Side-chain replacements in a minibinder modelled against BlaI

The target is the transcriptional regulator BlaI from Actinomycetes. The site addressed here spans a helical surface and a neighboring pair of strands joined by a loop.

Target sequence: MKRLGDLEAEVMNVLWQCDRPQSVHDLRERMADRNPAYTTILTVVTHLHEKGWVERTKQSRAYLYSPVQSRAEATSQALREILDTSTDSAAVLMHFAKTVTDDELDALRGNLPDANR

Starting binder, 92 residues: MSEAERFFERNHAVLAGVLGLMPPEELKAFLEAVEEELSPESLRRFAEAALRGADRAIDRAKREGVSEEEWEELEEGARIVVEAAERMRRRQ

Co-folded model of the target and the binder:
Amino acid sequence: MKRLGDLEAEVMNVLWQCDRPQSVHDLRERMADRNPAYTTILTVVTHLHEKGWVERTKQSRAYLYSPVQSRAEATSQALREILDTSTDSAAVLMHFAKTVTDDELDALRGNLPDANR
Amino acid sequence: MSEAERFFERNHAVLAGVLGLMPPEELKAFLEAVEEELSPESLRRFAEAALRGADRAIDRAKREGVSEEEWEELEEGARIVVEAAERMRRRQ
Repeated sequence: MKRLGDLEAEVMNVLWQCDRPQSVHDLRERMADRNPAYTTILTVVTHLHEKGWVERTKQSRAYLYSPVQSRAEATSQALREILDTSTDSAAVLMHFAKTVTDDELDALRGNLPDANR
Repeated sequence: MSEAERFFERNHAVLAGVLGLMPPEELKAFLEAVEEELSPESLRRFAEAALRGADRAIDRAKREGVSEEEWEELEEGARIVVEAAERMRRRQ
């Protein structure tokens, strides 16, 4: 999965908060505090589409964009890729485990498959 | 820098405005011709001006109101400009 720039990450965060596909106009309105230009957002979503982060559907002459994966799915895939390229995946996992909060650990335990049986 | 490039640098706001008035088919052909004629640095500057022109046209249309067909045409034009700007950035 290709790395995201700051604005690309912000657009993905906005898209992950939406429950339906969004147009560039919709994204501009949701990001009005940054006041991005129309073509700036259009460039960003074009890059996100090329990188495989969003899908697009044409409605009339405009596109609507939605995430290819949920935030959780994308995060899980990124972690899996880090582990697959690491020379010591156990060390990476141990470092990650040291940074996990108790709340995150409890949530993780509640959602894991029963693979340890 | 060529004389054409210098003229463009001085007049990019006016040229960007004219680009916002072109039908999408004519806009695409014009941008392709520009891509063949300008140096990489001039292409980058042209692309920036074209993006600003598209943004101005979109913002004016939003403020003043246009028909749904006019809006769709402006959005198609903006997409054409963005795609051209990306090609121009990828050239050396």

The helical part of the site includes the target's His25, Arg28, Tyr38, Thr39, Leu42, Thr43, Thr46, His47 and Glu50, while the strands and loop carry Arg56, Ser60, Arg61, Ala62 and Tyr63. The binder faces this surface with its third and fourth helices. All structures are predicted, and effects on binding are computed from them rather than measured. Each round makes one replacement in the best binder so far, called the incumbent, and is compared with it.

Round 1. Asp55Glu, in helix 3, ranks worse than the starting design. The binder's Asp55 lies against the target's Thr39 and hydrogen-bonds both to that residue and to the backbone of Tyr38 and Thr39, an arrangement typical of a carboxylate capping the start of a helix. Glutamate keeps the charge but adds a methylene group. No reliable pose emerges, so a poorer fit of the longer side chain is only an inference.

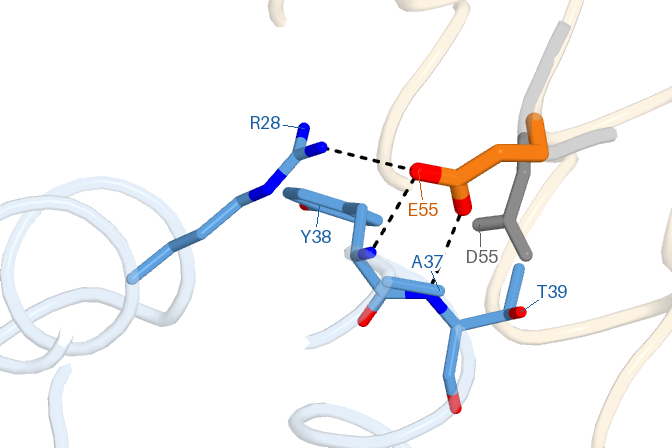
Asp55Glu near target residues Arg28, Ala37, Tyr38 and Thr39, with the old side chain in gray, the new one in orange and the target's residues in blue. Each close-up shows one of several predicted models, with close polar atoms joined by dashes; only those that persist from model to model count as bonds in the text.

Round 2. Asp55Met is disfavored by the calculation. Methionine is flexible and largely nonpolar, a poor substitute for a carboxylate as a partner for the target's backbone at Tyr38 and Thr39. The variant cannot be placed on the target with confidence, and loss of those hydrogen bonds is a plausible cause.

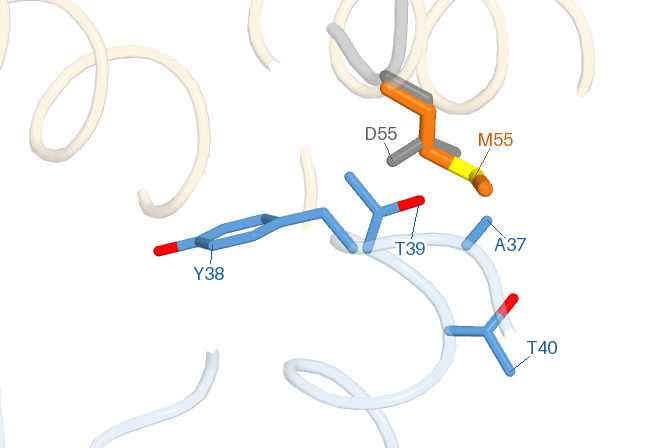
Asp55Met, laid onto the earlier design's pose, with target residues Ala37, Tyr38, Thr39 and Thr40.

Round 3. With Asp55Asn, predicted affinity falls. Asparagine is almost the same size as aspartate, but it is neutral and swaps one acceptor oxygen for a donor group. The binding geometry is again uncertain. Together with round 1, this suggests that the target's Tyr38–Thr39 segment calls for both the charge and the short reach of aspartate. The starting design remains the incumbent.

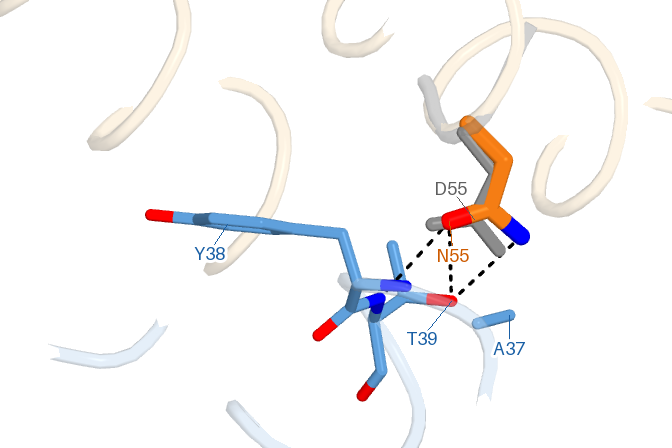
Asp55Asn beside Ala37, Tyr38 and Thr39 of the target.

Round 4. Lys62Glu, in helix 3, improves the modelled interface. The lysine only rests against the target's His25, whereas the glutamate hydrogen-bonds to His25 and forms a salt bridge with the target's Arg28, which also pairs with the binder's Asp59 in the starting design. The gain could come from the new contacts, from removing a positive charge near the arginine, or from both. This variant becomes the incumbent.

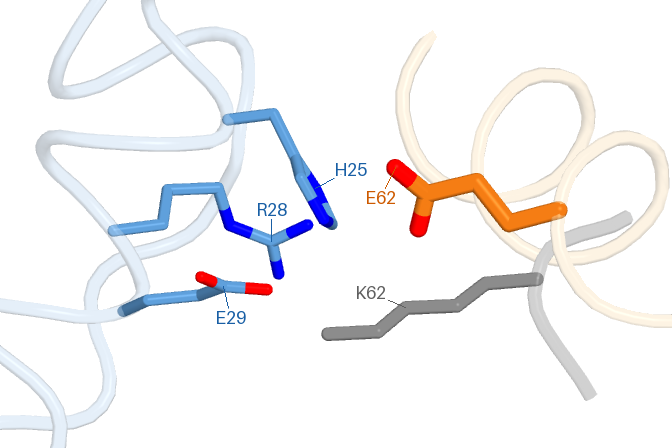
Lys62Glu with the target's His25, Arg28 and Glu29.

Round 5. Glu86Ile, in helix 4, ranks better. The glutamate lies against the target's His47 and hydrogen-bonds to it. Isoleucine gives up that bond but packs across Thr43, Thr46 and His47 of the target. Threonine methyl groups and the face of a histidine ring can offer a fairly nonpolar surface, which probably suits a branched hydrocarbon better than a carboxylate. Ile86 is carried forward alongside Glu62.

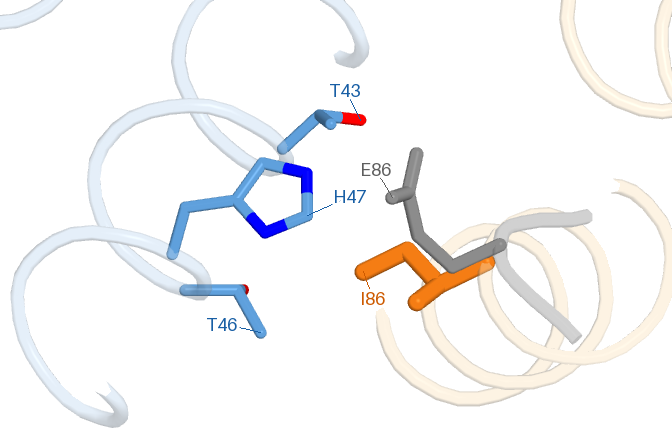
Glu86Ile and target residues Thr43, Thr46 and His47.

Round 6. Ile58Leu, in helix 3, leaves the ranking essentially unchanged. Both isomers pack against the target's Tyr38, so the ring appears to tolerate either branching pattern. Elsewhere in this model, the binder's Arg79 comes close to the like-charged Lys58 of the target. The incumbent keeps Ile58.

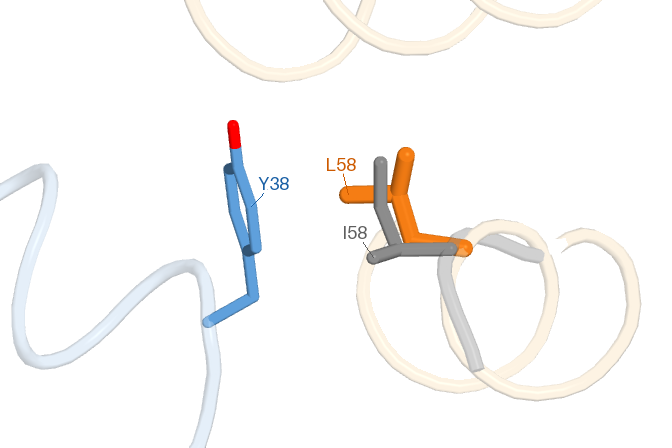
Ile58Leu next to the target's Tyr38.

Round 7. Glu62Ala is neutral in the calculation. Alanine has no persistent contact with the target, so the hydrogen bond to His25 and the salt bridge to Arg28 both disappear. The binder's Glu72 also trades a salt bridge with the target's Lys58 for packing against Arg61. Since the bonds of Glu62 can be spared, the gain in round 4 may owe more to removing lysine than to adding glutamate. Glu62 stays in the incumbent.

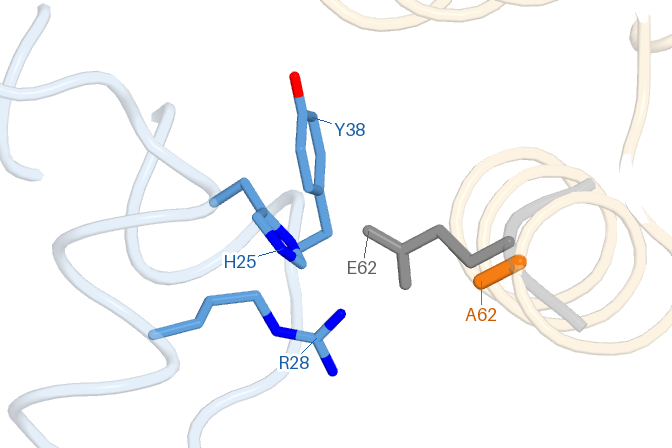
Glu62Ala with His25, Arg28 and Tyr38 of the target.

Round 8. Leu51His, in helix 3, makes no appreciable difference to predicted affinity. Histidine sits against the target's Thr39 as leucine does, suggesting that this contact need not be aliphatic. The binder's Ala78 gains contact with the target's Tyr38, while the salt bridge from binder Glu72 to target Lys58 is lost. The replacement is not adopted.

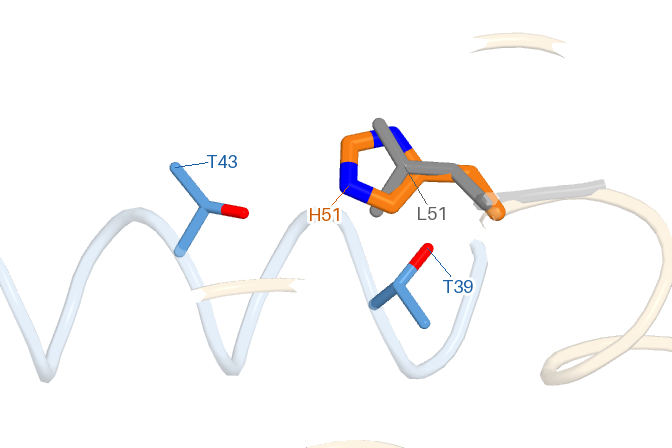
Leu51His near target residues Thr39 and Thr43.

Round 9. With Glu75Asp, in helix 4, the modelled interface deteriorates sharply. The binder's Glu75 packs along the target's Tyr38 and hydrogen-bonds to it. Aspartate offers the same charge on a side chain one carbon shorter, and may be unable to provide the same reach and cover for the ring. That reading is tentative, because the variant yields no dependable pose.

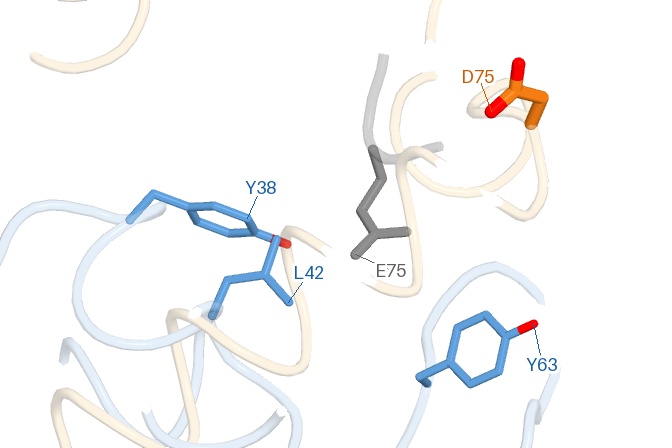
Glu75Asp, superimposed on the earlier design's pose, with the target's Tyr38, Leu42 and Tyr63.

Round 10. Glu62Lys, which restores the starting residue, ranks worse. Lysine loses the bonds to the target's His25 and Arg28 and settles on no other partner. New contacts from the binder's Trp71 and Glu75 to His25 do not make up for the change, and its Glu72 again moves from the target's Lys58 to Arg61. Alanine loses the same two bonds without penalty, so a positive charge near Arg28 is the likelier liability. Glu62 is retained.

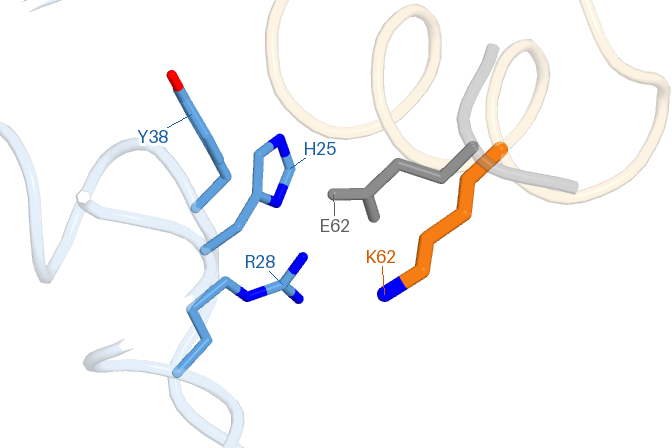
Glu62Lys alongside target residues His25, Arg28 and Tyr38.

Round 11. Leu51Ala ranks about level with the incumbent. Even a methyl group keeps contact with the target's Thr39. Elsewhere, the binder's Trp71 meets the target's His25, and its Glu72 leaves the target's Lys58 for Ser60 and Arg61. With leucine, histidine and alanine all comparable, side-chain size at position 51 seems to matter little. Leu51 remains.

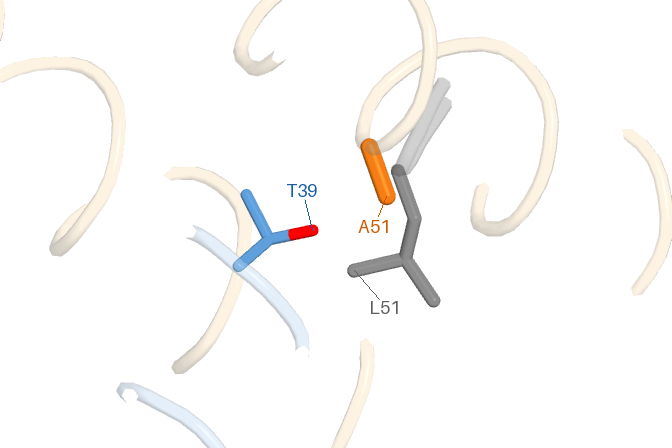
Leu51Ala beside the target's Thr39.

Round 12. Ile86His is strongly disfavored by the calculation. Isoleucine covers the target's Thr43, Thr46 and His47, whereas histidine maintains no stable contact. The flat, polar ring presumably fits this patch poorly, and isoleucine has now outranked both polar residues seen at this position. The shift of the binder's Glu72 from the target's Lys58 to Arg61 recurs, but it also accompanies neutral replacements and is unlikely to explain the drop.

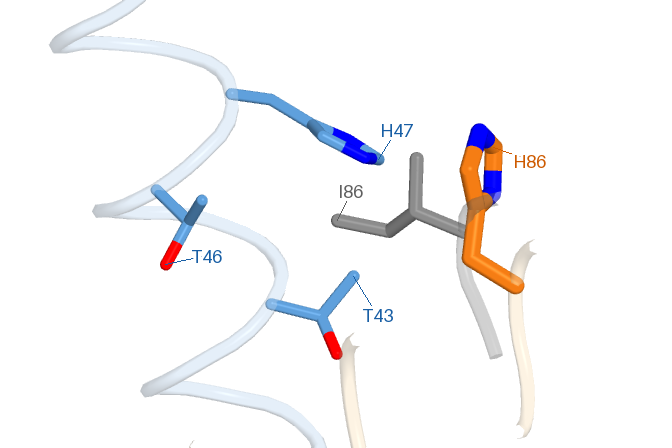
Ile86His with Thr43, Thr46 and His47 of the target.

Round 13. Ala78Leu, in helix 4, makes predicted affinity fall steeply. In the incumbent, the binder's Ala78 only grazes the target's Tyr38 and Leu42. Such light contact might look like room for a larger hydrophobic group, but the leucine variant has no well-defined binding mode. The likely interpretation is that a small residue here lets the two proteins approach closely and that leucine crowds them apart.

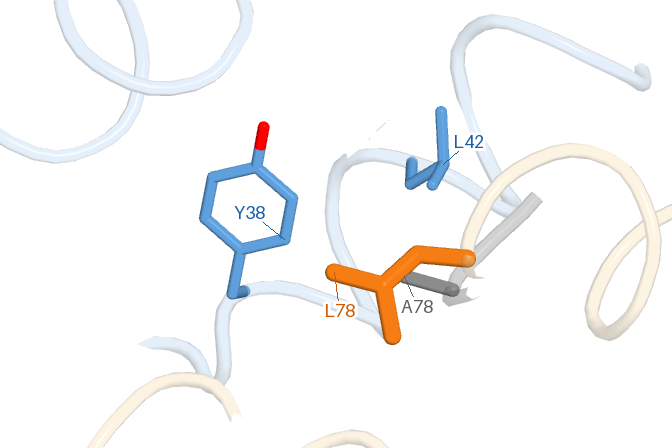
Ala78Leu near the target's Tyr38 and Leu42.

Round 14. Asp55Glu, now made in the binder carrying Glu62 and Ile86, again ranks worse. This time a pose is available: glutamate preserves the hydrogen bonds to the target's Tyr38 and Thr39 and packs against both, as well as Ala37. However, the binder's Leu51 and Val82 lose contact with Thr39, and its Asp59 loses the salt bridge to the target's Arg28. The target's Arg56 gains a salt bridge from binder Glu83 but also has binder Arg79 nearby. The longer side chain appears to keep its own bonds by displacing the surrounding interface.

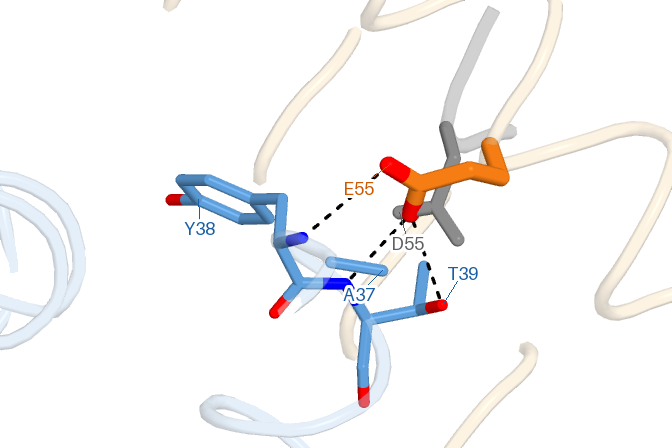
Asp55Glu with target residues Ala37, Tyr38 and Thr39.

Round 15. Arg79Gln, in helix 4, is favored by the calculation. Arginine packs against the target's Tyr63, and glutamine contacts both Tyr63 and Leu42. The binder's Glu72 leaves the target's Lys58 to engage Ser60 and Arg61, its Glu76 packs against Arg61, and its Ile86 loses contact with Thr43. Besides the added packing, removing a positive charge probably helps, since Arg79 approaches the target's Lys58 in round 6 and Arg56 in round 14. This variant becomes the incumbent.

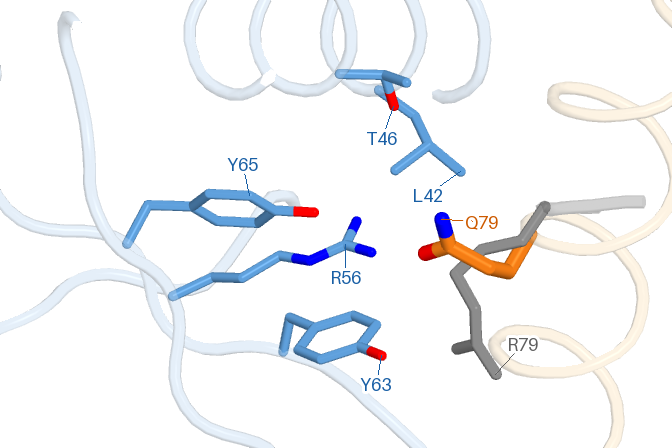
Arg79Gln among the target's Leu42, Thr46, Arg56, Tyr63 and Tyr65.

Round 16. Ala54Ser, in helix 3, leaves the modelled interface neither better nor worse. Both residues just brush the target's Thr39, and the added hydroxyl gains no bond to the target. The hydrogen bond from binder Glu75 to target Tyr38 is absent here without evident cost, so that bond alone may not account for the large loss in round 9. Ala54 is kept.

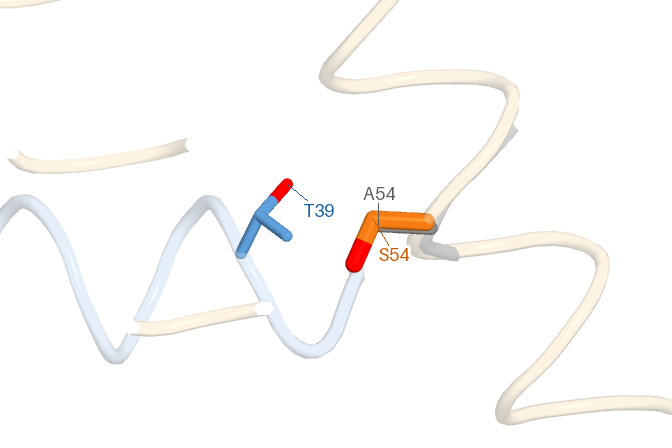
Ala54Ser next to Thr39 of the target.

Round 17. Asp55Val ranks far worse. The branched, nonpolar side chain cannot accept hydrogen bonds from the target's Tyr38 and Thr39, and could shield their backbone from water without supplying a partner. No trustworthy pose is obtained, so this explanation remains an inference. The incumbent keeps Asp55.

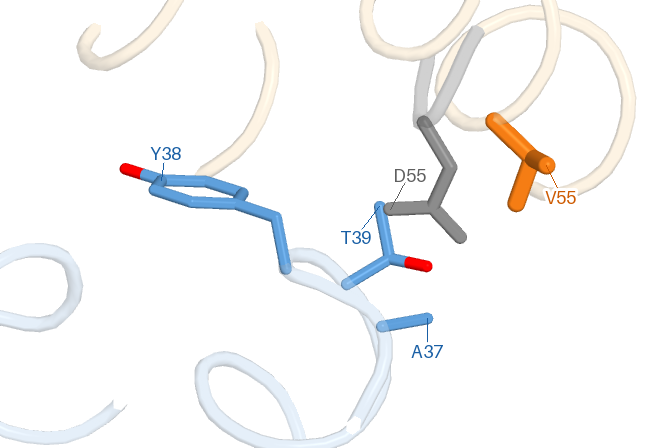
Asp55Val with the target's Ala37, Tyr38 and Thr39.

The best design overall is that of round 15, which combines Lys62Glu, Glu86Ile and Arg79Gln. It ranks far better than the starting binder, and its interface is predicted with confidence.

Final binder: MSEAERFFERNHAVLAGVLGLMPPEELKAFLEAVEEELSPESLRRFAEAALRGADRAIDRAEREGVSEEEWEELEEGAQIVVEAAIRMRRRQ

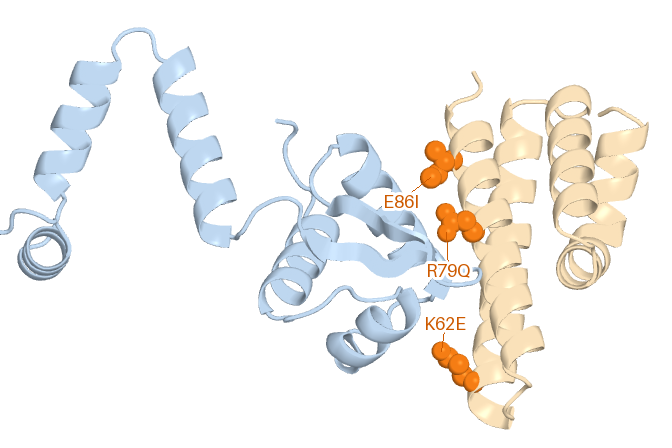
The whole final complex, with the target in pale blue, the binder in pale orange and the side chains that differ from the start as orange spheres.

Against this target, the predictions favor a binder organized around BlaI's Tyr38 and Thr39. Binder position 55 calls for aspartate to bond to the backbone there, as glutamate, asparagine, methionine and valine all rank lower. Around the tyrosine ring, the preferred binder residues are isoleucine or leucine at 58, glutamate rather than the shorter aspartate at 75, and alanine rather than the bulkier leucine at 78.

Along the same target helix, the calculation favors nonpolar packing, with the binder's Ile86 against Thr46 and His47, where glutamate and especially histidine fare worse. The binder's Val82 covers Thr39, Leu42 and Thr43, although it is not varied here.

Positive charge is best avoided opposite the target's basic residues. Glutamate or alanine is preferred to lysine at binder position 62, near Arg28, and glutamine to arginine at 79, beside Leu42, Tyr63 and the basic strands. The final model also has salt bridges from the binder's Asp59, Glu76 and Arg90 to the target's Arg28, Arg61 and Glu50, respectively, whose individual contributions are untested. Binder positions 51 and 54 tolerate the replacements tried, with no predicted gain.